Interviewer: The binder covers a surface of strands and loops on dTDP-3-amino-3,6-dideoxy-alpha-D-galactopyranose 3-N-acetyltransferase, where hydrophobic patches lie among charged side chains.

The target is: MSEKKESSVINFISPKATIGKNVKIWHFAYVGDNTVVGNDVMIGSLTHVDYNVKIGNNCRIEGSVYIPPLTEIGNDVFIGPGTTFTNDPYPMSKRMIGVIVEDGAIIGGRSIIKAGVTIGKNSVIAMASVVTKDIPPDVVVMGHPARIKYSRSEYDVKKTNWDV

The starting 75-residue minibinder is: GRLEELMARIMSLQAQIQAVLNEIEALMDIFEEENYTDEDNARFEELLAEQDSLQAQADSAARQYFEQYEWEKNN

Structure prediction before any mutation:
């Protein structure tokens, strides 16, 4: 009987990171020191989660996402592929601050989120948006710069109609 | 060997992606002012297209690395 070969993904998960239950971390992903990842989280391929990041429960973070140090992501968050959170609100700054993504937020792929902003609870960032300012809860924003377009409740209705 | 070549390519592509992201970050200050020109917007779109291309190449290289890695483990 041949020994079963390990199918471990080629990635890096710091031994100082804390990873919850039912977490899938794909190949070439990185999870840095002292980062805490909750339960039921997916972290896609090539995604970089730096040190001192907090990720809550039931999050889906797609591939090729960059999450810099000190970023806090709540529960039930979706982050689409290619989205980048910046880690320097003022280039060449000696001070670093993260992004806060509150519960239930949906961040479309290829979006750019400026360091130091807060993405409000249940807000939706349309794909390819550039977010330079705090986003209030329960709104949909899009564009560069991102501007409020309509409510989360309207987004939910549109999604339900699409699924039918 | 092949794995080393693929790893070097992945690292090179990630460095190029980082350079593109740095330039995008510099443009974000201009967009924050909401007073950007057609030239600024054209440059941003060019950078997004370059980022997309580099990310696709990195994804492909990562898939090739995994396939080669699995082959070497089985042979």
């Amino acid at each position: 009987m041949s020994e079963k070969k390990e199918s471990s993904v080629i990635n890096f998960i710091s031994p100082k990171a804390t990873i919850g239950k039912n977490v899938k971390i794909w190949h070439f992903a990185y999870v840095g020191d002292n980062t805490v990842v909750g339960n039921d989280v997916m972290i896609g391929s090539l995604t970089h989660v730096d040190y001192n990041v907090k990720i809550g429960n039931n999050c889906r973070i797609e591939g090729s996402v960059y999450i810099p140090p000190l970023t806090e992501i709540g529960n039930d968050v979706f982050i689409g592929p290619g989205t980048t959170f910046t880690n320097d609100p003022y280039p060449m700054s000696k001070r670093m601050i993260g992004v806060i993504v509150e519960d239930g937020a949906i961040i479309g792929g290829r979006s750019i989120i400026k360091a130091g902003v807060t993405i409000g609870k249940n807000s939706v960032i349309a794909m390819a948006s550039v977010v330079t300012k705090d986003i209030p809860p329960d709104v949909v924003v899009m564009g560069h710069p991102a501007r409020i377009k309509y409510s989360r409740s309207e987004y939910d209705v549109k999604k339900t109609n699409w699924d039918v | 060997g092949r794995l080393e070549e693929l790893m070097a390519r992945i690292m090179s592509l990630q460095a190029q992606i980082q350079a593109v992201l740095n330039e995008i970050e510099a443009l974000m200050d201009i967009f924050e002012e909401e007073n950007y020109t057609d030239e600024d917007n054209a440059r941003f779109e060019e950078l997004l297209a370059e980022q997309d291309s580099l990310q696709a190449q990195a994804d492909s290289a990562a898939r090739q690395y995994f396939e080669q890695y699995e082959w070497e483990k089985n042979n």

How do they meet?

Designer: Two binder helices and their connecting loop stretch from the target's Phe28, across Ile112 and Val130, to Arg147. All structures and outcomes here are computed, not measured. Each round edits the parent, the best design so far.

Interviewer: Suppose we introduce F44Q. What happens to binding?

Designer: It is predicted to weaken. The binder's Phe44, on helix 2, rests against the target's Val130 and His144. Polar glutamine probably cannot replace that aromatic surface, and the variant has no reliable placement.

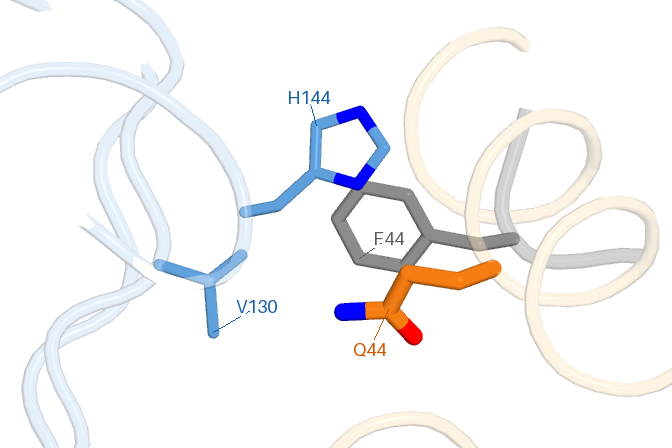
F44Q beside Val130 and His144, with the old side chain gray, the new one orange and target residues blue. Only one of the repeated predictions is pictured each time, with dashes for its possible hydrogen bonds; the text follows the consensus of the predictions, so the two can differ.

Interviewer: Is I24L+D29S+F44S better than the parent, worse, or the same?

Designer: Worse, in the prediction. On helix 1, Ile24 meets the target's Ile112, while Asp29 only grazes its Lys114. The variant's pose is uncertain. Losing the Phe44 ring is a plausible cause, but the edits cannot be separated.

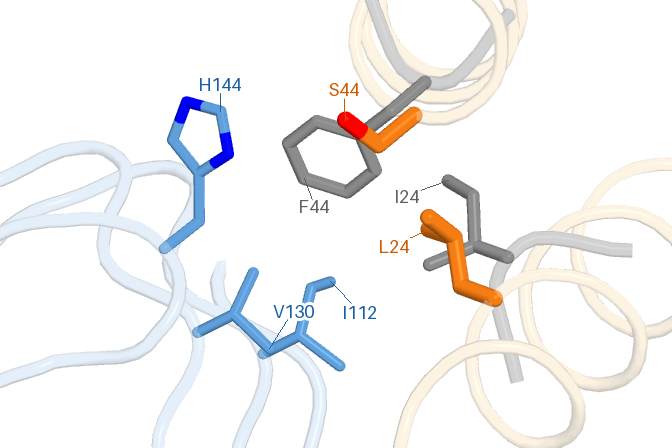
F44S and I24L with the target's Ile112, Val130 and His144.

Interviewer: Can E34D+N41D out-bind the parent?

Designer: No, they tie in the prediction, so the parent stays. In the binder's loop, Asp34 keeps the salt bridge to the target's Arg147 but loses contact with Pro145. On helix 2, Asp41 hydrogen-bonds to the target's His144, as asparagine does. Preserving those polar links may explain the tie.

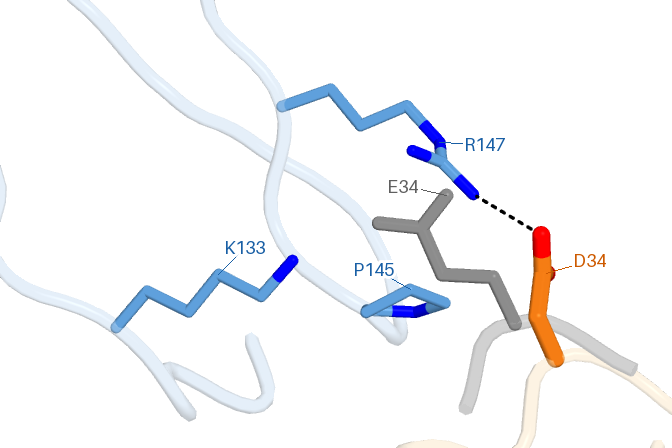
E34D with the target's Lys133, Pro145 and Arg147.

Interviewer: Does Q14A+M28D damage the interface?

Designer: Yes, predicted binding suffers, and no dependable pose emerges. On helix 1, Gln14 only brushes the target's Leu46, whereas Met28 nestles among its Thr86, Ile112, Lys114 and Val130. A short, charged aspartate probably suits that largely nonpolar site poorly, though neither edit appears alone.

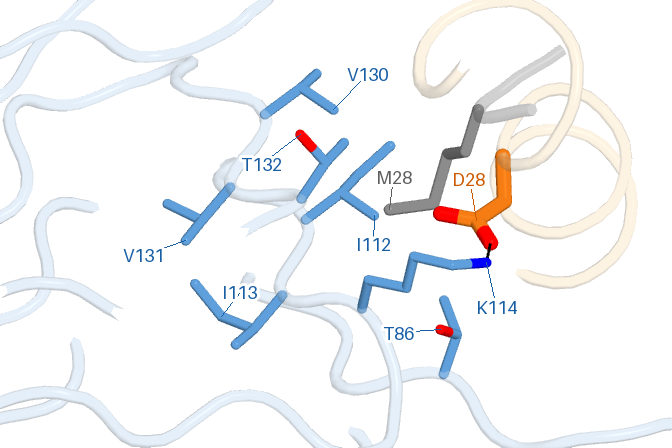
M28D amid the target's Thr86, Ile112, Lys114 and Val130.

Interviewer: After F44L+Y65V+Y69V, does binding go down?

Designer: Yes, it is predicted to fall. Late in helix 2, Tyr65 and Tyr69 cover the target's Ile10, with Tyr65 also reaching its Phe28. Replacing three rings with smaller side chains may loosen both ends of the interface, but there is no trustworthy pose to check.

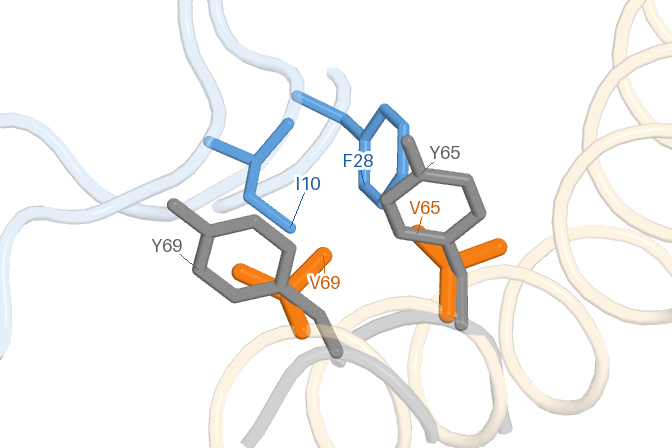
Y69V and Y65V, laid onto the parent's pose, with the target's Ile10 and Phe28.

Interviewer: What would L48D do?

Designer: It improves predicted binding greatly and becomes the parent. Leu48, on helix 2, hardly reaches the target's Arg110, whereas aspartate lies against it and forms a salt bridge. That charge pairing probably drives the gain. The binder's Gln51 also meets Arg110 now, and its Phe31 settles against the target's Val130 and Pro145.

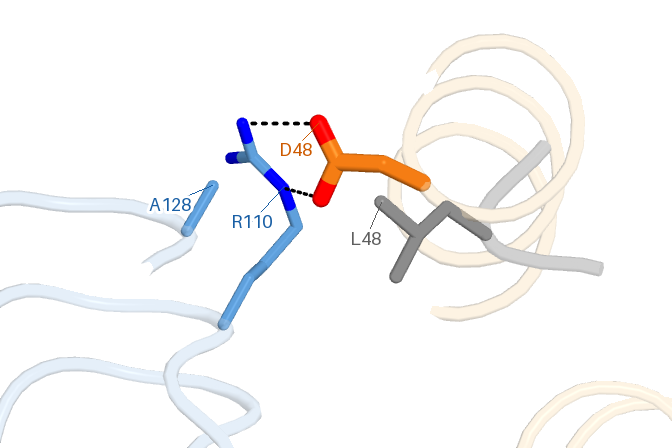
L48D with the target's Arg110 and Ala128.

Interviewer: How does D29A+E32K+F44N compare with this parent?

Designer: It is predicted to be far worse, with no settled pose. The binder's Asp29 has no steady partner, but Glu32 pairs with the target's Lys114, which lysine would likely repel. The Phe44 ring, here against the target's Ala128, Val130 and His144, also goes, so the blame may be shared.

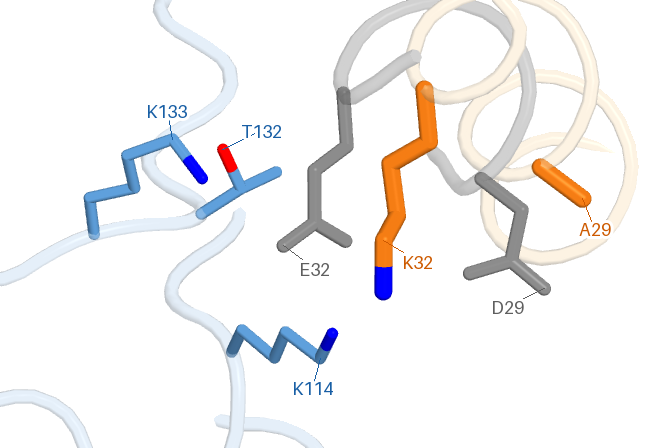
E32K and D29A, laid onto the parent's pose, with the target's Lys114, Thr132 and Lys133.

Interviewer: Can Y69I beat the parent?

Designer: No, its predicted binding falls far short, and its placement is uncertain. The binder's Tyr69 leans on the target's Ile10. Shorter, branched isoleucine may not span that gap, though this contact alone hardly explains so large a loss.

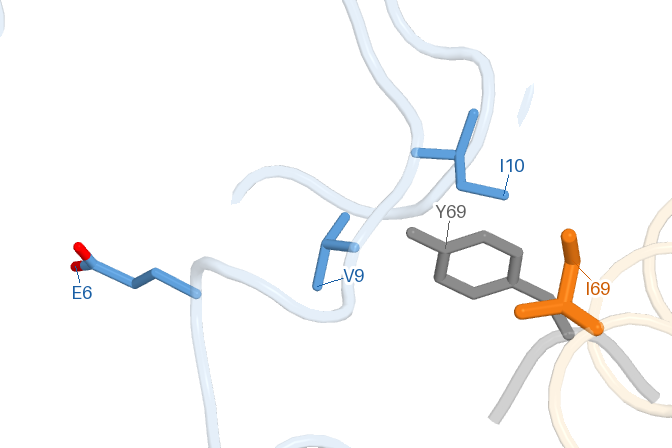
Y69I with the target's Glu6, Val9 and Ile10.

Interviewer: Does L21I+D29Y harm the interface?

Designer: No, predicted binding benefits greatly, and both edits carry forward. On helix 1, Leu21 only skims the target's Thr84 and Ile112, while Ile21 sits against Thr84. Tyr29 lightly reaches the target's Asp88, Pro89 and Lys114, where aspartate has no lasting contact. The binder's Glu25 gains the target's Ile112, and Tyr65 leaves the target's Ile10. Closer packing and less negative charge near Asp88 could both contribute.

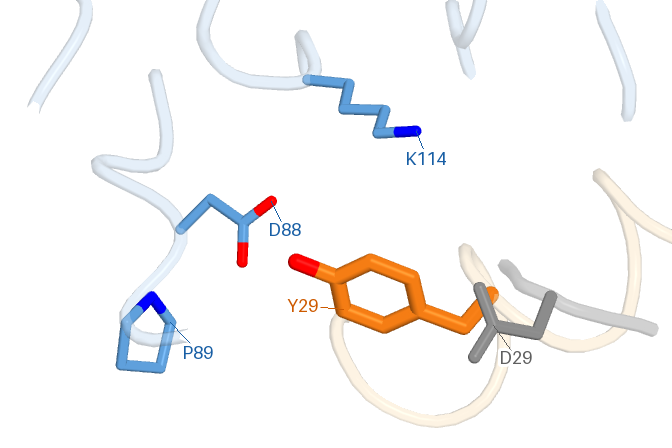
D29Y with the target's Asp88, Pro89 and Lys114.

Interviewer: Does binding drop with D48L?

Designer: Yes, sharply, in the prediction. Leucine gives up the salt bridge to the target's Arg110 and meets Ile112 instead. The binder shifts, picking up the target's Tyr66 and Asn87 backbone, while its own Ile24, Glu25 and Phe31 lose packing contacts. This suggests that Asp48 helps hold the helices in position.

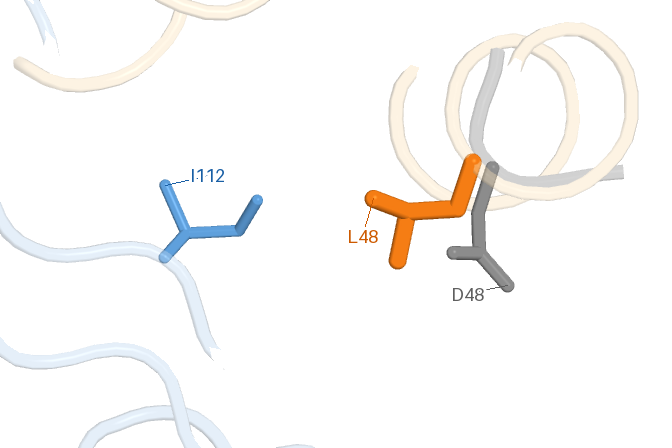
D48L with the target's Ile112, the parent laid onto the new pose.

Interviewer: Suppose F44R goes in. What follows?

Designer: Binding is expected to weaken severely, and no clear pose remains. Arginine puts a flexible, positively charged side chain where the binder's ring covers the target's Val130 and His144, probably a poor substitute for a flat, nonpolar face.

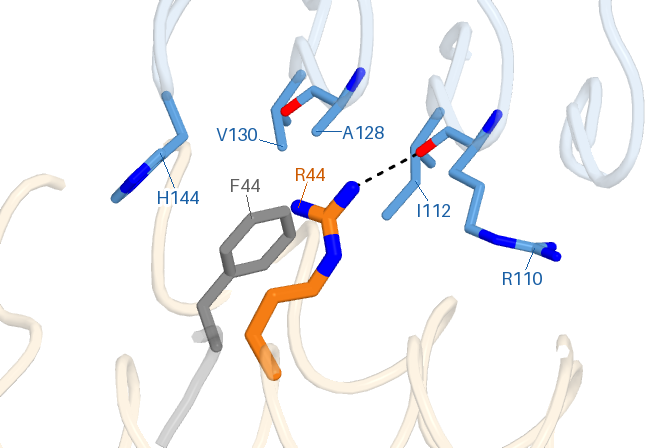
F44R with the target's Arg110, Ile112, Ala128, Val130 and His144.

Interviewer: Is Q51F better, worse, or the same?

Designer: Far worse, as modelled. Gln51, on helix 2, hydrogen-bonds to the backbone of the target's Gly82 and lies along Arg110. Phenylalanine touches both but cannot make that bond, which may explain the loss. The binder's Glu25 and Met28 also leave the target's Ile112, although Glu34 gains a salt bridge to its Lys133.

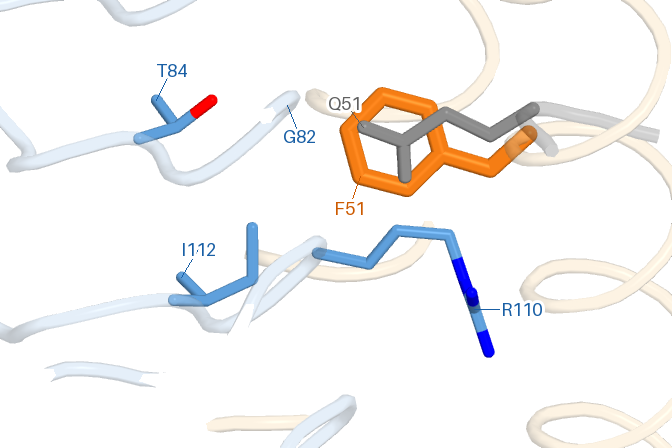
Q51F with the target's Gly82, Thr84, Arg110 and Ile112.

Interviewer: Can E34H out-bind the parent?

Designer: No, it is predicted to fall well short. The binder loop's salt bridge to the target's Arg147 becomes a hydrogen bond, and the same Ile112 contacts disappear. Histidine is mostly neutral, so the earlier tie with aspartate suggests that negative charge matters here.

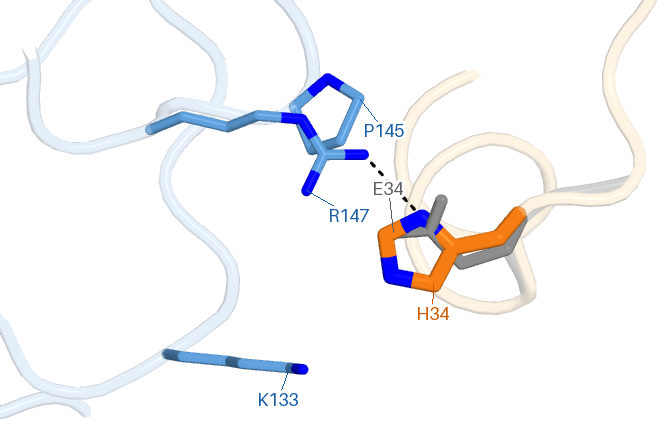
E34H with the target's Lys133, Pro145 and Arg147.

Interviewer: Would F44I damage the interface?

Designer: Yes, computed binding suffers badly, with no reliable pose. Isoleucine is hydrophobic, so that property alone seems insufficient. The target's Val130 and His144 apparently favor the ring's shape and reach.

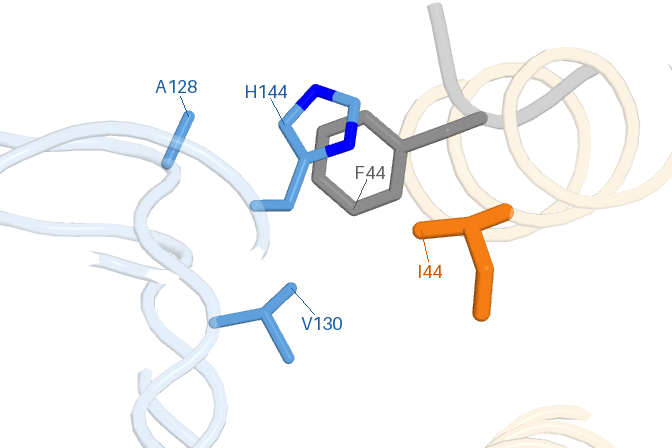
F44I with the target's Ala128, Val130 and His144.

Interviewer: After D48L+D52G+K73Q, does binding go down?

Designer: Yes, the predicted drop is large. Both helix 2 salt bridges to the target's Arg110 vanish, leaving a backbone hydrogen bond from Leu48 and a faint touch from Gly52. Gln73 loses lysine's glancing contact with the target's Lys5, and the binder's Glu25, Phe31 and Asn41 lose some packing. The missing acids are the likeliest cause, since D48L alone is costly.

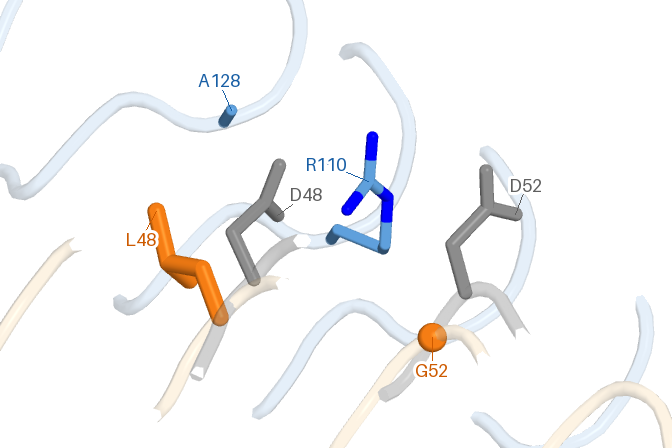
D48L and D52G with the target's Arg110 and Ala128.

Interviewer: What happens with E25I+F66V+K73Q?

Designer: Predicted binding improves, and all three edits carry forward. On helix 1, Ile25 keeps glutamate's contact with the target's Thr86 but not Ile112. On helix 2, Val66 meets the target's His27, as phenylalanine does, and Gln73 has no steady partner. The binder's Glu34 gains the target's Lys133, Tyr65 regains its Ile10, and Met28 loses its Ile112. Removing an acid near the target's Asp88 may help, but no edit is isolated.

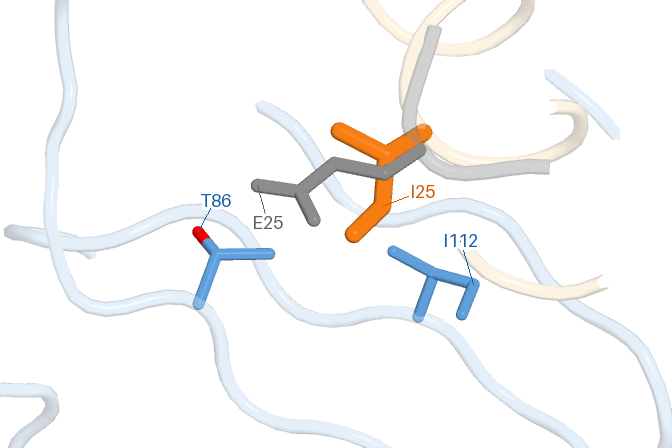
E25I with the target's Thr86 and Ile112.

Interviewer: Is I21T+Y36Q+Q55Y better, worse, or the same?

Designer: About the same in the prediction, so the parent stays. Thr21 still meets the target's Thr84. In the loop, Gln36 loses tyrosine's close fit against the target's Pro145 and its hydrogen bond to Arg147. On helix 2, Tyr55 keeps the target's Ser64, adds Arg110 and Gly82, and bonds to the Gly82 backbone, which the binder's Gln51 releases. Gains and losses may cancel.

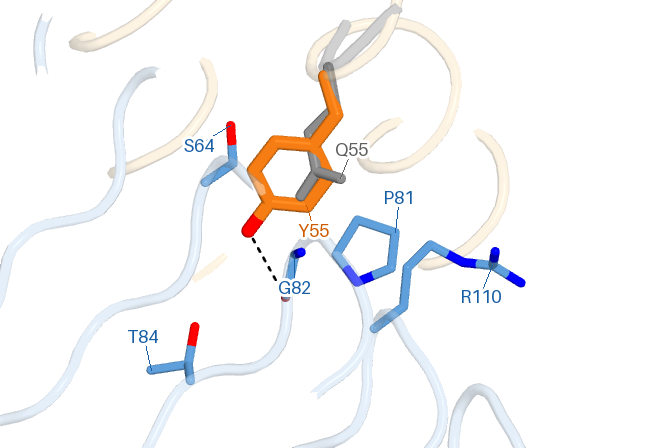
Q55Y with the target's Ser64, Pro81, Gly82, Thr84 and Arg110.

Interviewer: Which design ranks highest overall?

Designer: The one carrying L21I+E25I+D29Y+L48D+F66V+K73Q. It is predicted to bind far better than the start, with a confidently modelled interface.

Its sequence is: GRLEELMARIMSLQAQIQAVINEIIALMYIFEEENYTDEDNARFEELDAEQDSLQAQADSAARQYVEQYEWEQNN

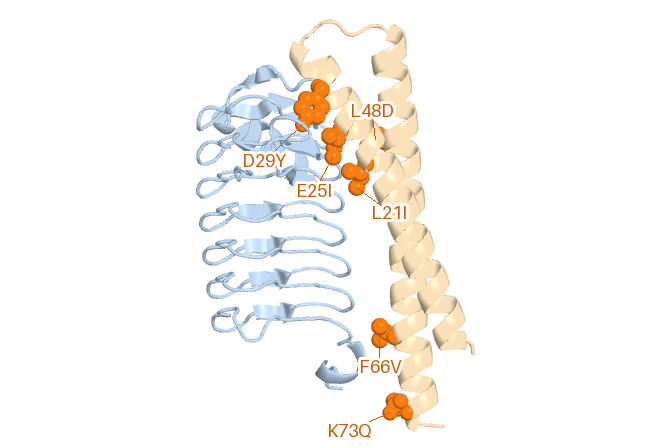
The final complex, with the target pale blue, the binder pale orange and side chains that differ from the start as orange spheres.

Interviewer: What does this target want from a binder?

Designer: The predictions favor acids facing its basic residues: Asp48 and Asp52 at the target's Arg110, Glu34 at its Arg147 and Lys133, and Glu32 at its Lys114. Single edits support positions 48 and 34, while the others rest on combined edits.

They also favor rings, with Phe44 on the target's Val130 and His144 and Tyr69 on its Ile10, plus a hydrogen-bonding Gln51 at its Gly82. Helix 1 supplies largely hydrophobic contacts through Ile21, Ile24, Ile25, Met28, Tyr29 and Phe31, though their individual worth is less certain.

The predictions argue against replacing those two rings, removing or reversing the paired acids, putting phenylalanine at position 51 and, more tentatively, burying a charge at position 28.